The target is an Rrf2 family transcriptional regulator from the Patescibacteria group.

Target sequence: MKFSTKTTYGLRAMIKLAKNRGEDSVSLTTIAKDEKISAKYLERLFSKLKKNGLVTAEKGAAGGYRISREADKITVFDIIKSLEGKMTPFHCLDEDGKIYCAVKCDCGVVAVLGKVQAAVNETLKNIKLSELI

Starting minibinder: SNERFFKFNDLYDRLAEKIQDQDIDKIDFEELGEILEEMFVVSEGEVSMAELLKQVIKLLKEELEYADDDEAKILKEGIKMFKKELKENQ

Predicted complex (target, then binder):
């Protein structure tokens, strides 16, 4: 299983925020510079993280973010799901208005990959953000 | 077949990456159209071009929710383009 750039960058950004112990906000400009990520791209990632309740935005022109709760209350699964949306092995295998090709799939292969994805998801649910700082 | 299934899903992932994993002003809407046509060919008639167009419109609309004013203009033009193609394919 591969994670997208948005997931990798989002996880790095969340780790950086958690290392500040959540006491001060960290500006997107600072994160972008330190992690070598486009500031505009980070704005989109943080909008998703905020919508999913993982970060809060601070007031002011400098603007910044901090984690919304203690790092031991946020799992790696929470972060990845917020950014990826679906945690299924293939987009066309879930029940939401997906592009459909399951009729031509080998149900055995799909079932195996579903079990692998479930094990991955369970592993990620057991890793707290606090373990990464 | 399993080969067509994996290729179709790889193309879908590529489509999503081109929308979600780069700056919005770098999105090449003609490239997205080319990916959709490749997905259509690989599907061998099991997925209509209309369904593919609806999916790319959905992905663009999801990004629109997080876009600033300049980014929104770019996304709306892409959505308008694909909506026009959708009407031509229904």
């Amino acid at each position: 299983m591969k994670f997208s750039t948005k997931t990798t960058y989002g996880l790095r950004a969340m780790i950086k925020l958690a290392k500040n112990r959540g006491e001060d906000s960290v500006s997107l400009t600072t994160i972008a510079k330190d992690e070598k990520i486009s500031a505009k791209y980070l704005e989109r990632l943080f909008s998703k993280l905020k919508k999913n309740g993982l970060v809060t935005a601070e007031k002011g022109a400098a603007g910044g973010y901090r984690i919304s709760r203690e790092a031991d209350k946020i799992t790696v699964f929470d972060i990845i799901k917020s950014l990826e949306g679906k945690m299924t092995p293939f987009h066309c295998l879930d029940e939401d208005g997906k592009i459909y090709c399951a009729v031509k799939c080998d149900c055995g292969v799909v079932a195996v990959l579903g079990k692998v994805q479930a094990a991955v998801n369970e592993t990620l649910k057991n890793i707290k953000l606090s373990e990464l700082i | 077949s399993n080969e067509r299934f994996f290729k179709f899903n790889d193309l879908y992932d590529r489509l999503a990456e081109k929308i979600q994993d780069q700056d919005i002003d770098k999105i090449d809407f003609e490239e997205l159209g080319e990916i959709l046509e490749e997905m259509f060919v690989v599907s061998e008639g099991e997925v209509s071009m209309a369904e593919l167009l609806k999916q790319v419109i959905k992905l663009l609309k999801e990004e629109l929710e997080y876009a600033d004013d300049d980014e929104a203009k770019i996304l709306k033009e892409g959505i308008k383009m694909f909506k026009k193609e959708l009407k031509e394919n229904q």

All structures and binding outcomes here come from computation, not measurement.

We begin with the binder swaps Q22W, I24Y and E63Y. All three original residues meet the target's R44: Q22 through a backbone hydrogen bond, I24 by packing, and E63 through a salt bridge, with another to K48. The predicted effect is negative, and no reliable pose emerges. Trading an acid for an aromatic beside two positive charges may be part of the cost.

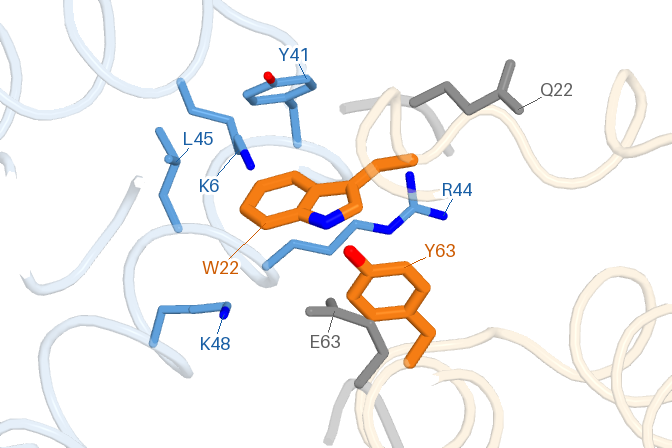
Q22W and E63Y near the target's R44 and K48, with old side chains in gray, new ones in orange and target residues in blue. Here and below, any dashes link polar atoms that lie close in one sampled model; the discussion ignores those that don't recur across predictions.

The starting design remains the current lead and receives N9E, I24P and Y66D. N9 packs on the target's F90 and hydrogen-bonds to its H91 backbone, I24 rests on R44, and Y66 lies against S47, K48 and K51. Here too the predicted effect is negative. The binder's placement is uncertain, but a short aspartate probably cannot cover the surface that tyrosine does.

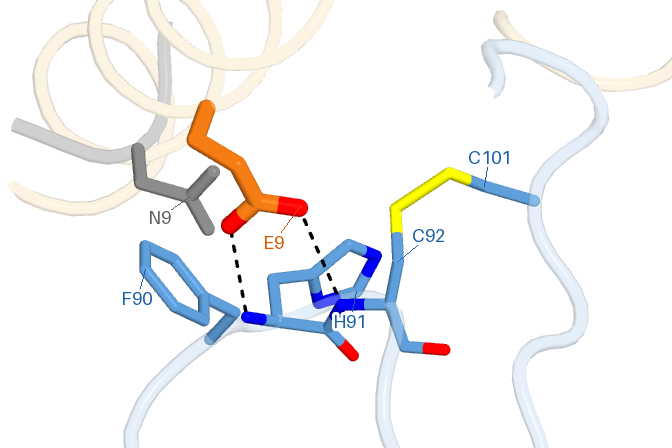
N9E beside the target's F90, H91 and C92.

Next come E46P, L52P and Q55K. The binder's E46 grazes the target's K104, L52 brushes I99, and Q55 has no lasting contact. The variant has a negative predicted effect and no dependable pose. Such faint contacts do not explain the loss.

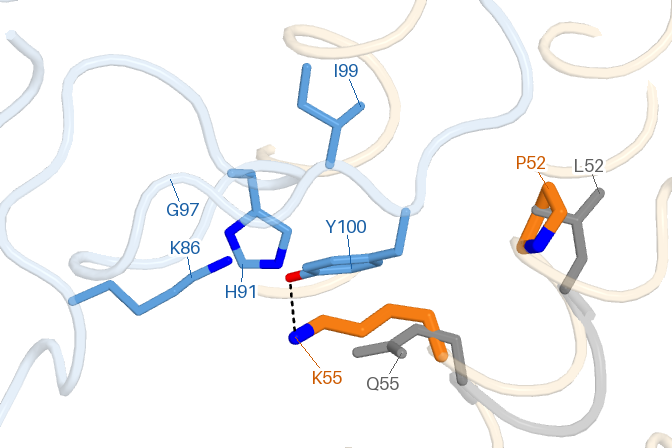
Q55K and L52P near the target's H91 and I99.

Now take I19K, D21Y and V47I. I19 makes a backbone hydrogen bond to the target's R44, and V47 packs on I99. D21 touches T5, forms a salt bridge with K6 and hydrogen-bonds to Y41. The predicted effect is strongly negative. We have no trustworthy pose, though removing an acid and adding a lysine near K6 and R44 plausibly works against the binder.

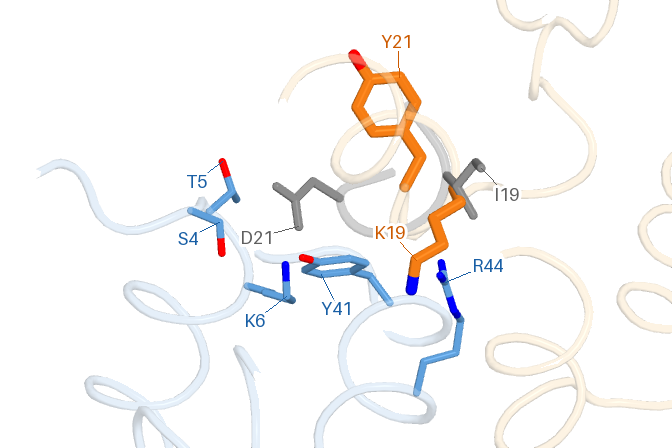
D21Y and I19K near the target's K6, Y41 and R44, overlaid on the earlier design's pose.

The next variant combines Y12H, K26E and A67V. Y12, in the binder's first helix, packs on the target's H91, while loop residues K26 and A67 have no regular partner. This time the predicted effect is strongly positive. H12 keeps the packing and adds a hydrogen bond to H91, V67 reaches R44, and E26 stays out of contact. Histidine's ring nitrogens and valine's extra nonpolar surface could both help, although we cannot divide the credit. All three swaps enter the current lead.

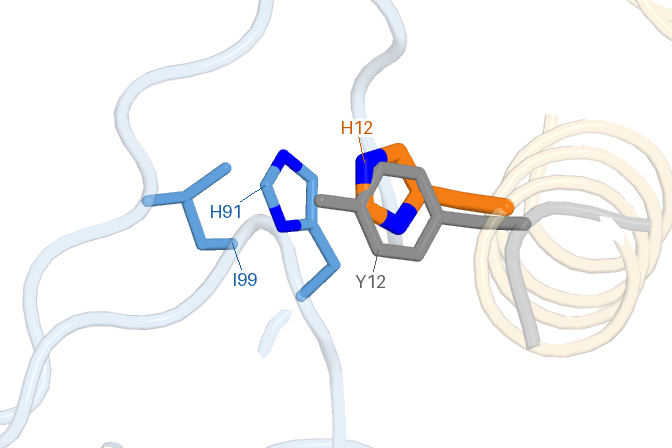
Y12H beside the target's H91 and I99.

On that background come Q20W, E46R and Y66E. Q20 packs on and hydrogen-bonds to the target's K6, with a backbone bond to Y41. E46 now rests on A102, and Y66 still covers S47, K48 and K51. The result is a large negative predicted effect, with the pose unresolved. Tryptophan lacks the amide oxygen that can accept a bond from lysine, which may contribute.

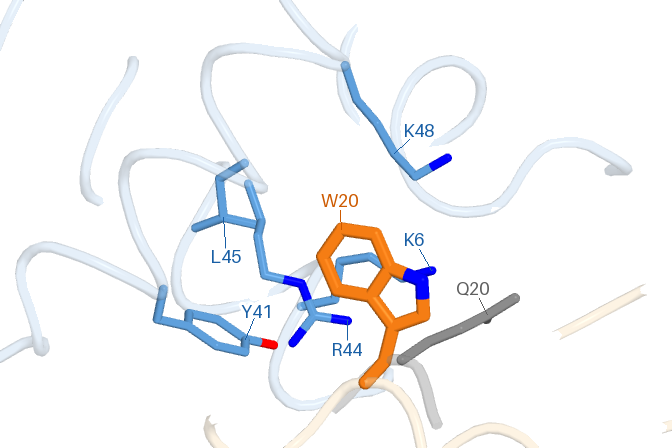
Q20W near the target's K6, Y41 and R44.

Consider H12Q, Q22W and V67Y. H12 packs on and bonds to the target's H91, while Q22's backbone and V67 meet R44. The predicted effect is sharply negative. No clear pose results, but two large rings may be hard to accommodate around R44.

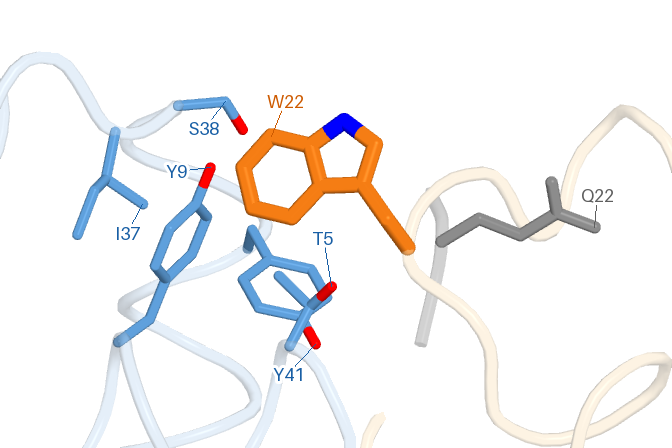
Q22W near the target's S38 and Y41.

Then we have F40Y in the binder's second helix, L52P in its third and D69K in its fourth. None of these positions consistently touches the target in the current lead. The predicted effect is positive. The new residues make no steady contact either, but there are shifts elsewhere. The binder's F5 gains the target's C101, F5 and F8 leave C92, N9 moves its bond from H91's backbone to its side chain, and E46 bonds to the K104 backbone. The benefit is presumably indirect, perhaps a change in how the helices sit. All three swaps carry forward, including L52P, which earlier belonged to a losing combination.

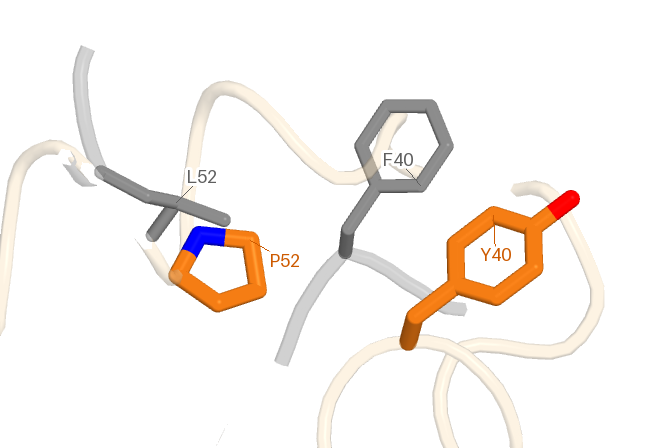
F40Y and L52P, with no target residue close enough to be drawn.

The updated lead receives F6D, Q20L and E51K. F6 packs on the target's F90, V109 and L113, Q20 bonds to K6 and Y41, and E51 touches A102. The predicted effect is heavily negative, and the binder finds no convincing placement. A charge against that hydrophobic patch is a likely cost, and leucine's side chain cannot hydrogen-bond to K6.

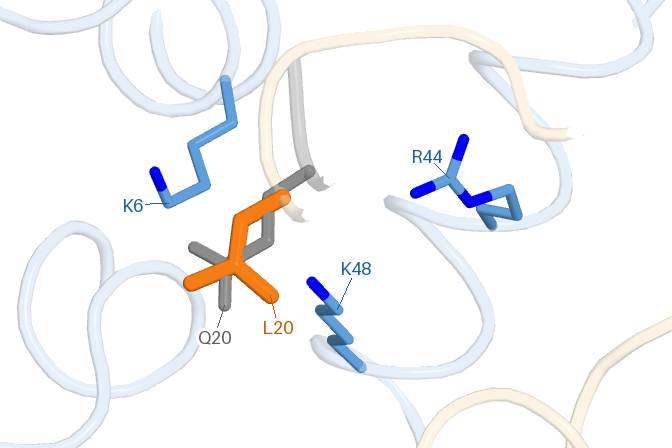
Q20L near the target's K6, R44 and K48, overlaid on the earlier design's pose.

We turn to N9D, S43D and E46N. N9 contacts the target's F90 and bonds to H91, S43 skims V103, and E46 packs on V103 and bonds to the K104 backbone. This set has a strongly negative predicted effect. With no firm pose, we can only suspect that acids are poor neighbors for F90 and V103.

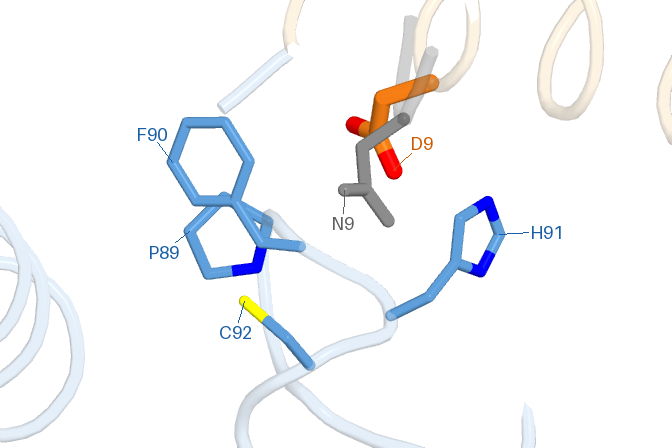
N9D beside the target's F90 and H91.

Another variant carries S1F, F5I and Q55V. S1 only just reaches the target's K104, and Q55 now packs on H91. F5 nestles among F90, C101, V103, K104, C105 and V110. The predicted effect is negative by a wide margin. I5 touches only C92 and C105, neither F1 nor V55 holds a contact, and the binder's N2 loses its bond to the D106 backbone. Isoleucine seems to fill this site less well than a flat ring.

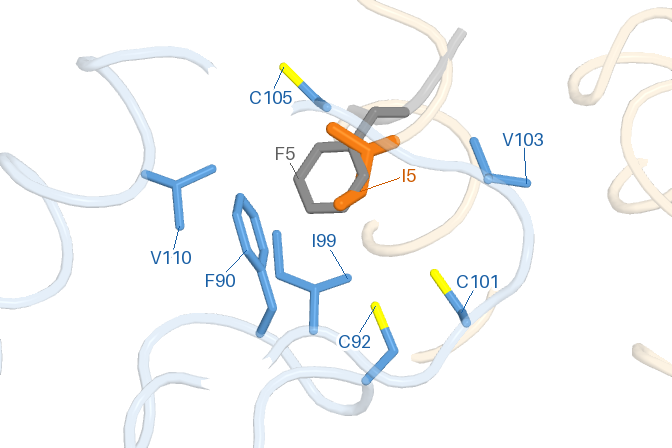
F5I among the target's F90, C92, C105 and V110.

What about S1W, Q20Y and D21R? S1 lies at the edge of the target's K104, while Q20 and D21 both engage K6 and Y41, and D21 also touches T5. The predicted effect is strongly negative. W1 gains V109, and Y20 packs on K6, Y41, L45 and K48 with a backbone bond to R44. Yet R21 keeps only T5, and the pair's polar links to K6 and Y41 vanish. Broader packing apparently does not make up for them.

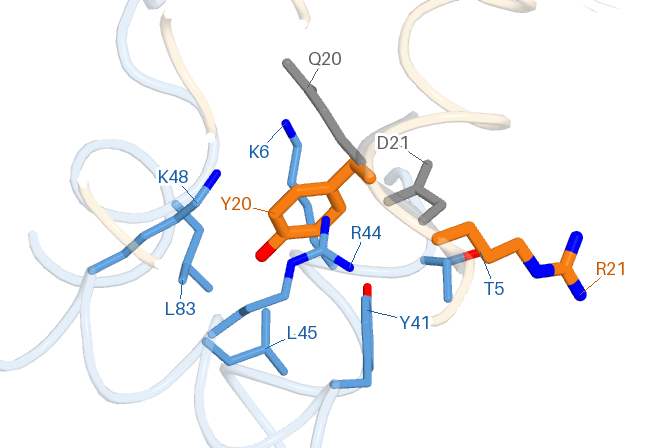
Q20Y and D21R near the target's T5, K6, Y41 and K48.

Next are D21E, S43D and E46F. D21 holds the target's K6 by both side chain and backbone and bonds to Y41, S43 grazes V103, and E46 meets V103 and K104. Again the negative predicted effect is large. E21 packs on S4 and K6 and bonds to the T5 backbone, but the salt bridge and Y41 bond are gone. D43 and F46 make no lasting contact. Since glutamate keeps the charge, side-chain length probably matters at position 21 too.

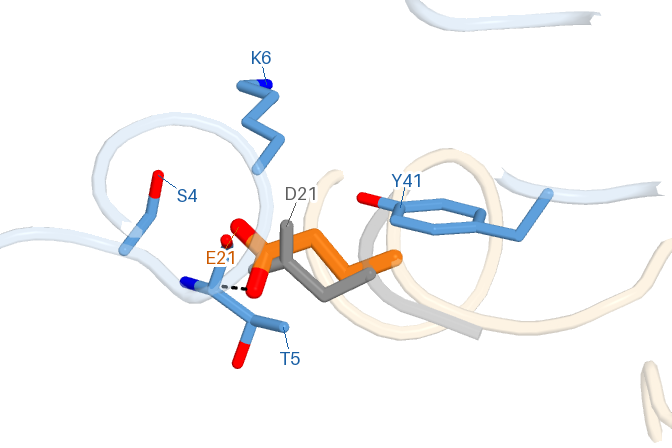
D21E beside the target's S4, T5, K6 and Y41.

Now F5I is combined with Q22E and E51W. F5 sits between the target's F90 and C105, Q22 makes its backbone bond to R44, and E51 rests on A102. The predicted effect is deeply negative. E22 preserves the backbone bond and W51 moves to C92. I5 retains more packing this time but still loses K104 and V110, and the binder's N2 again releases D106. That repetition points toward position 5, without isolating it.

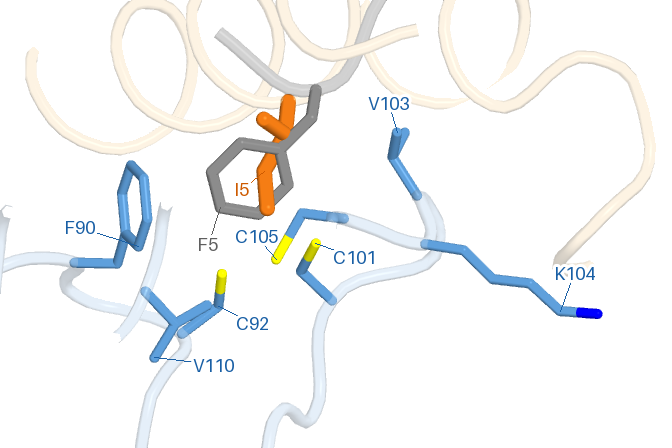
F5I among the target's F90, C101, V103 and C105.

Take H12T, D21L and D23Y. H12 now simply packs on the target's H91, D21 engages T5, K6 and Y41, and D23 bonds to S38 and the Y41 backbone. Together they give a strongly negative predicted effect. T12 still touches H91, but L21 has only a backbone bond to R44, and Y23 merely packs on S38. Losing both aspartates likely dismantles the loop's polar network.

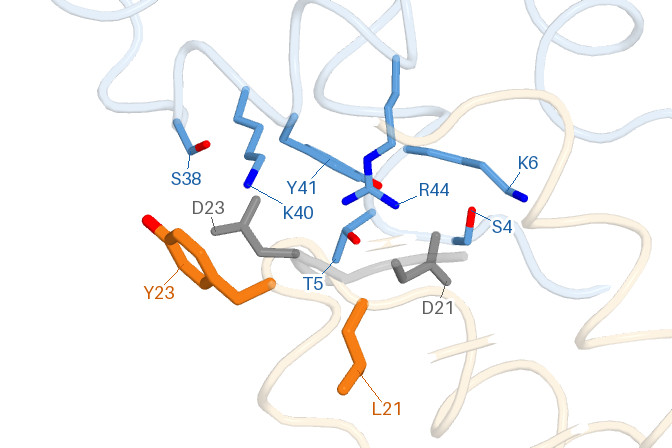
D21L and D23Y near the target's K6, S38, Y41 and R44.

We move to F5W, I19Y and S43A. F5 packs on the target's F90 and its neighbors, I19's backbone bonds to R44, and S43 brushes V103. The predicted effect is very negative, leaving no credible pose. Tryptophan may be too large for the site, suggesting a need for the right shape as well as hydrophobicity.

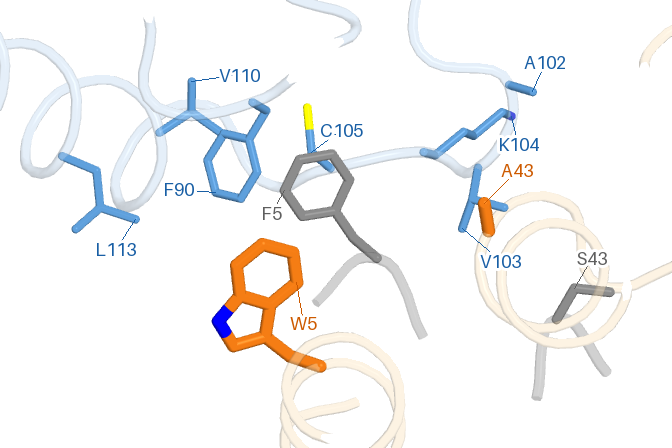
F5W and S43A near the target's F90, V103 and C105, overlaid on the earlier design's pose.

Here are N2D, F8L and I19K. N2 packs on the target's D106 and bonds to its backbone, F8 lies on V103, and I19's backbone meets R44. The predicted effect is strongly negative. The pose is undetermined, but like charges could repel in two places, D2 beside D106 and K19 near R44.

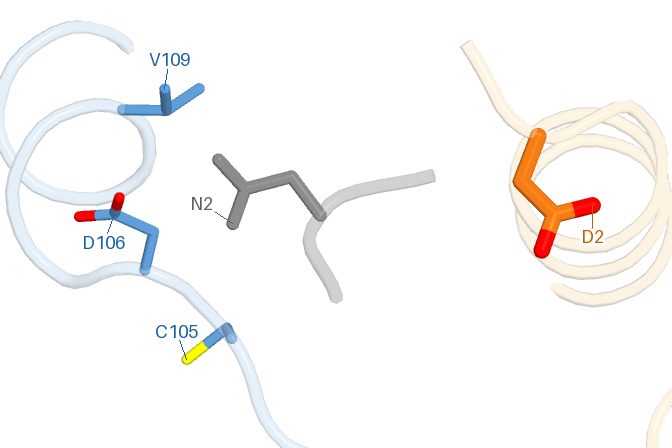
N2D near the target's C105, D106 and V109, overlaid on the earlier design's pose.

The best design overall therefore carries Y12H, K26E, F40Y, L52P, A67V and D69K. Its predicted effect relative to the start is strongly positive, and its interface is modelled with confidence.

Final sequence: SNERFFKFNDLHDRLAEKIQDQDIDEIDFEELGEILEEMYVVSEGEVSMAEPLKQVIKLLKEELEYVDKDEAKILKEGIKMFKKELKENQ

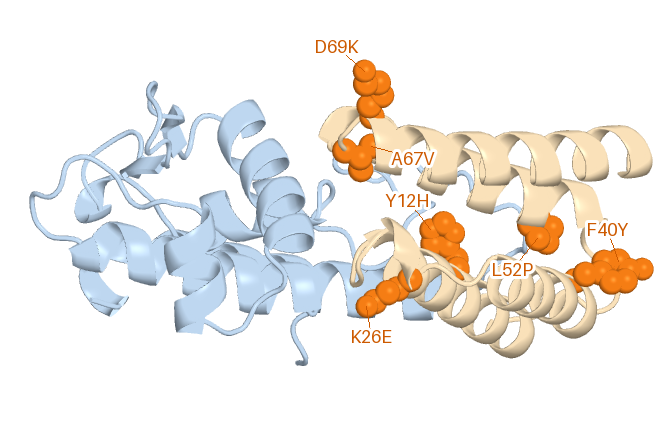
The final complex, with the target in pale blue, the binder in pale orange and side chains that differ from the start as orange spheres.

So what does this target want? Swaps always came in groups, so preferences at single positions are inferences. The predictions favor phenylalanines at binder positions 5, 6 and 8 against the target's F90, V103, C105, V109, V110 and L113. Around them, they favor neutral polar residues: N2 at the target's D106, and N9 and H12 at its H91.

Across the interface, they favor the binder's Q20 and short acids D21 and D23 facing the target's K6, S38 and Y41. The target's R44, K48 and K51 are served by the acids E63 and E65, the ring of Y66 and the compact V67. The binder's E46 adds a bond to the target's K104 backbone.

The predictions argue against resizing F5, putting acids at binder positions 2, 6, 9 or 66, placing lysine at 19, or crowding R44 with new aromatics. Most consistently, they favor keeping Q20 and D21, even over replacements that preserve the charge or touch more of the target.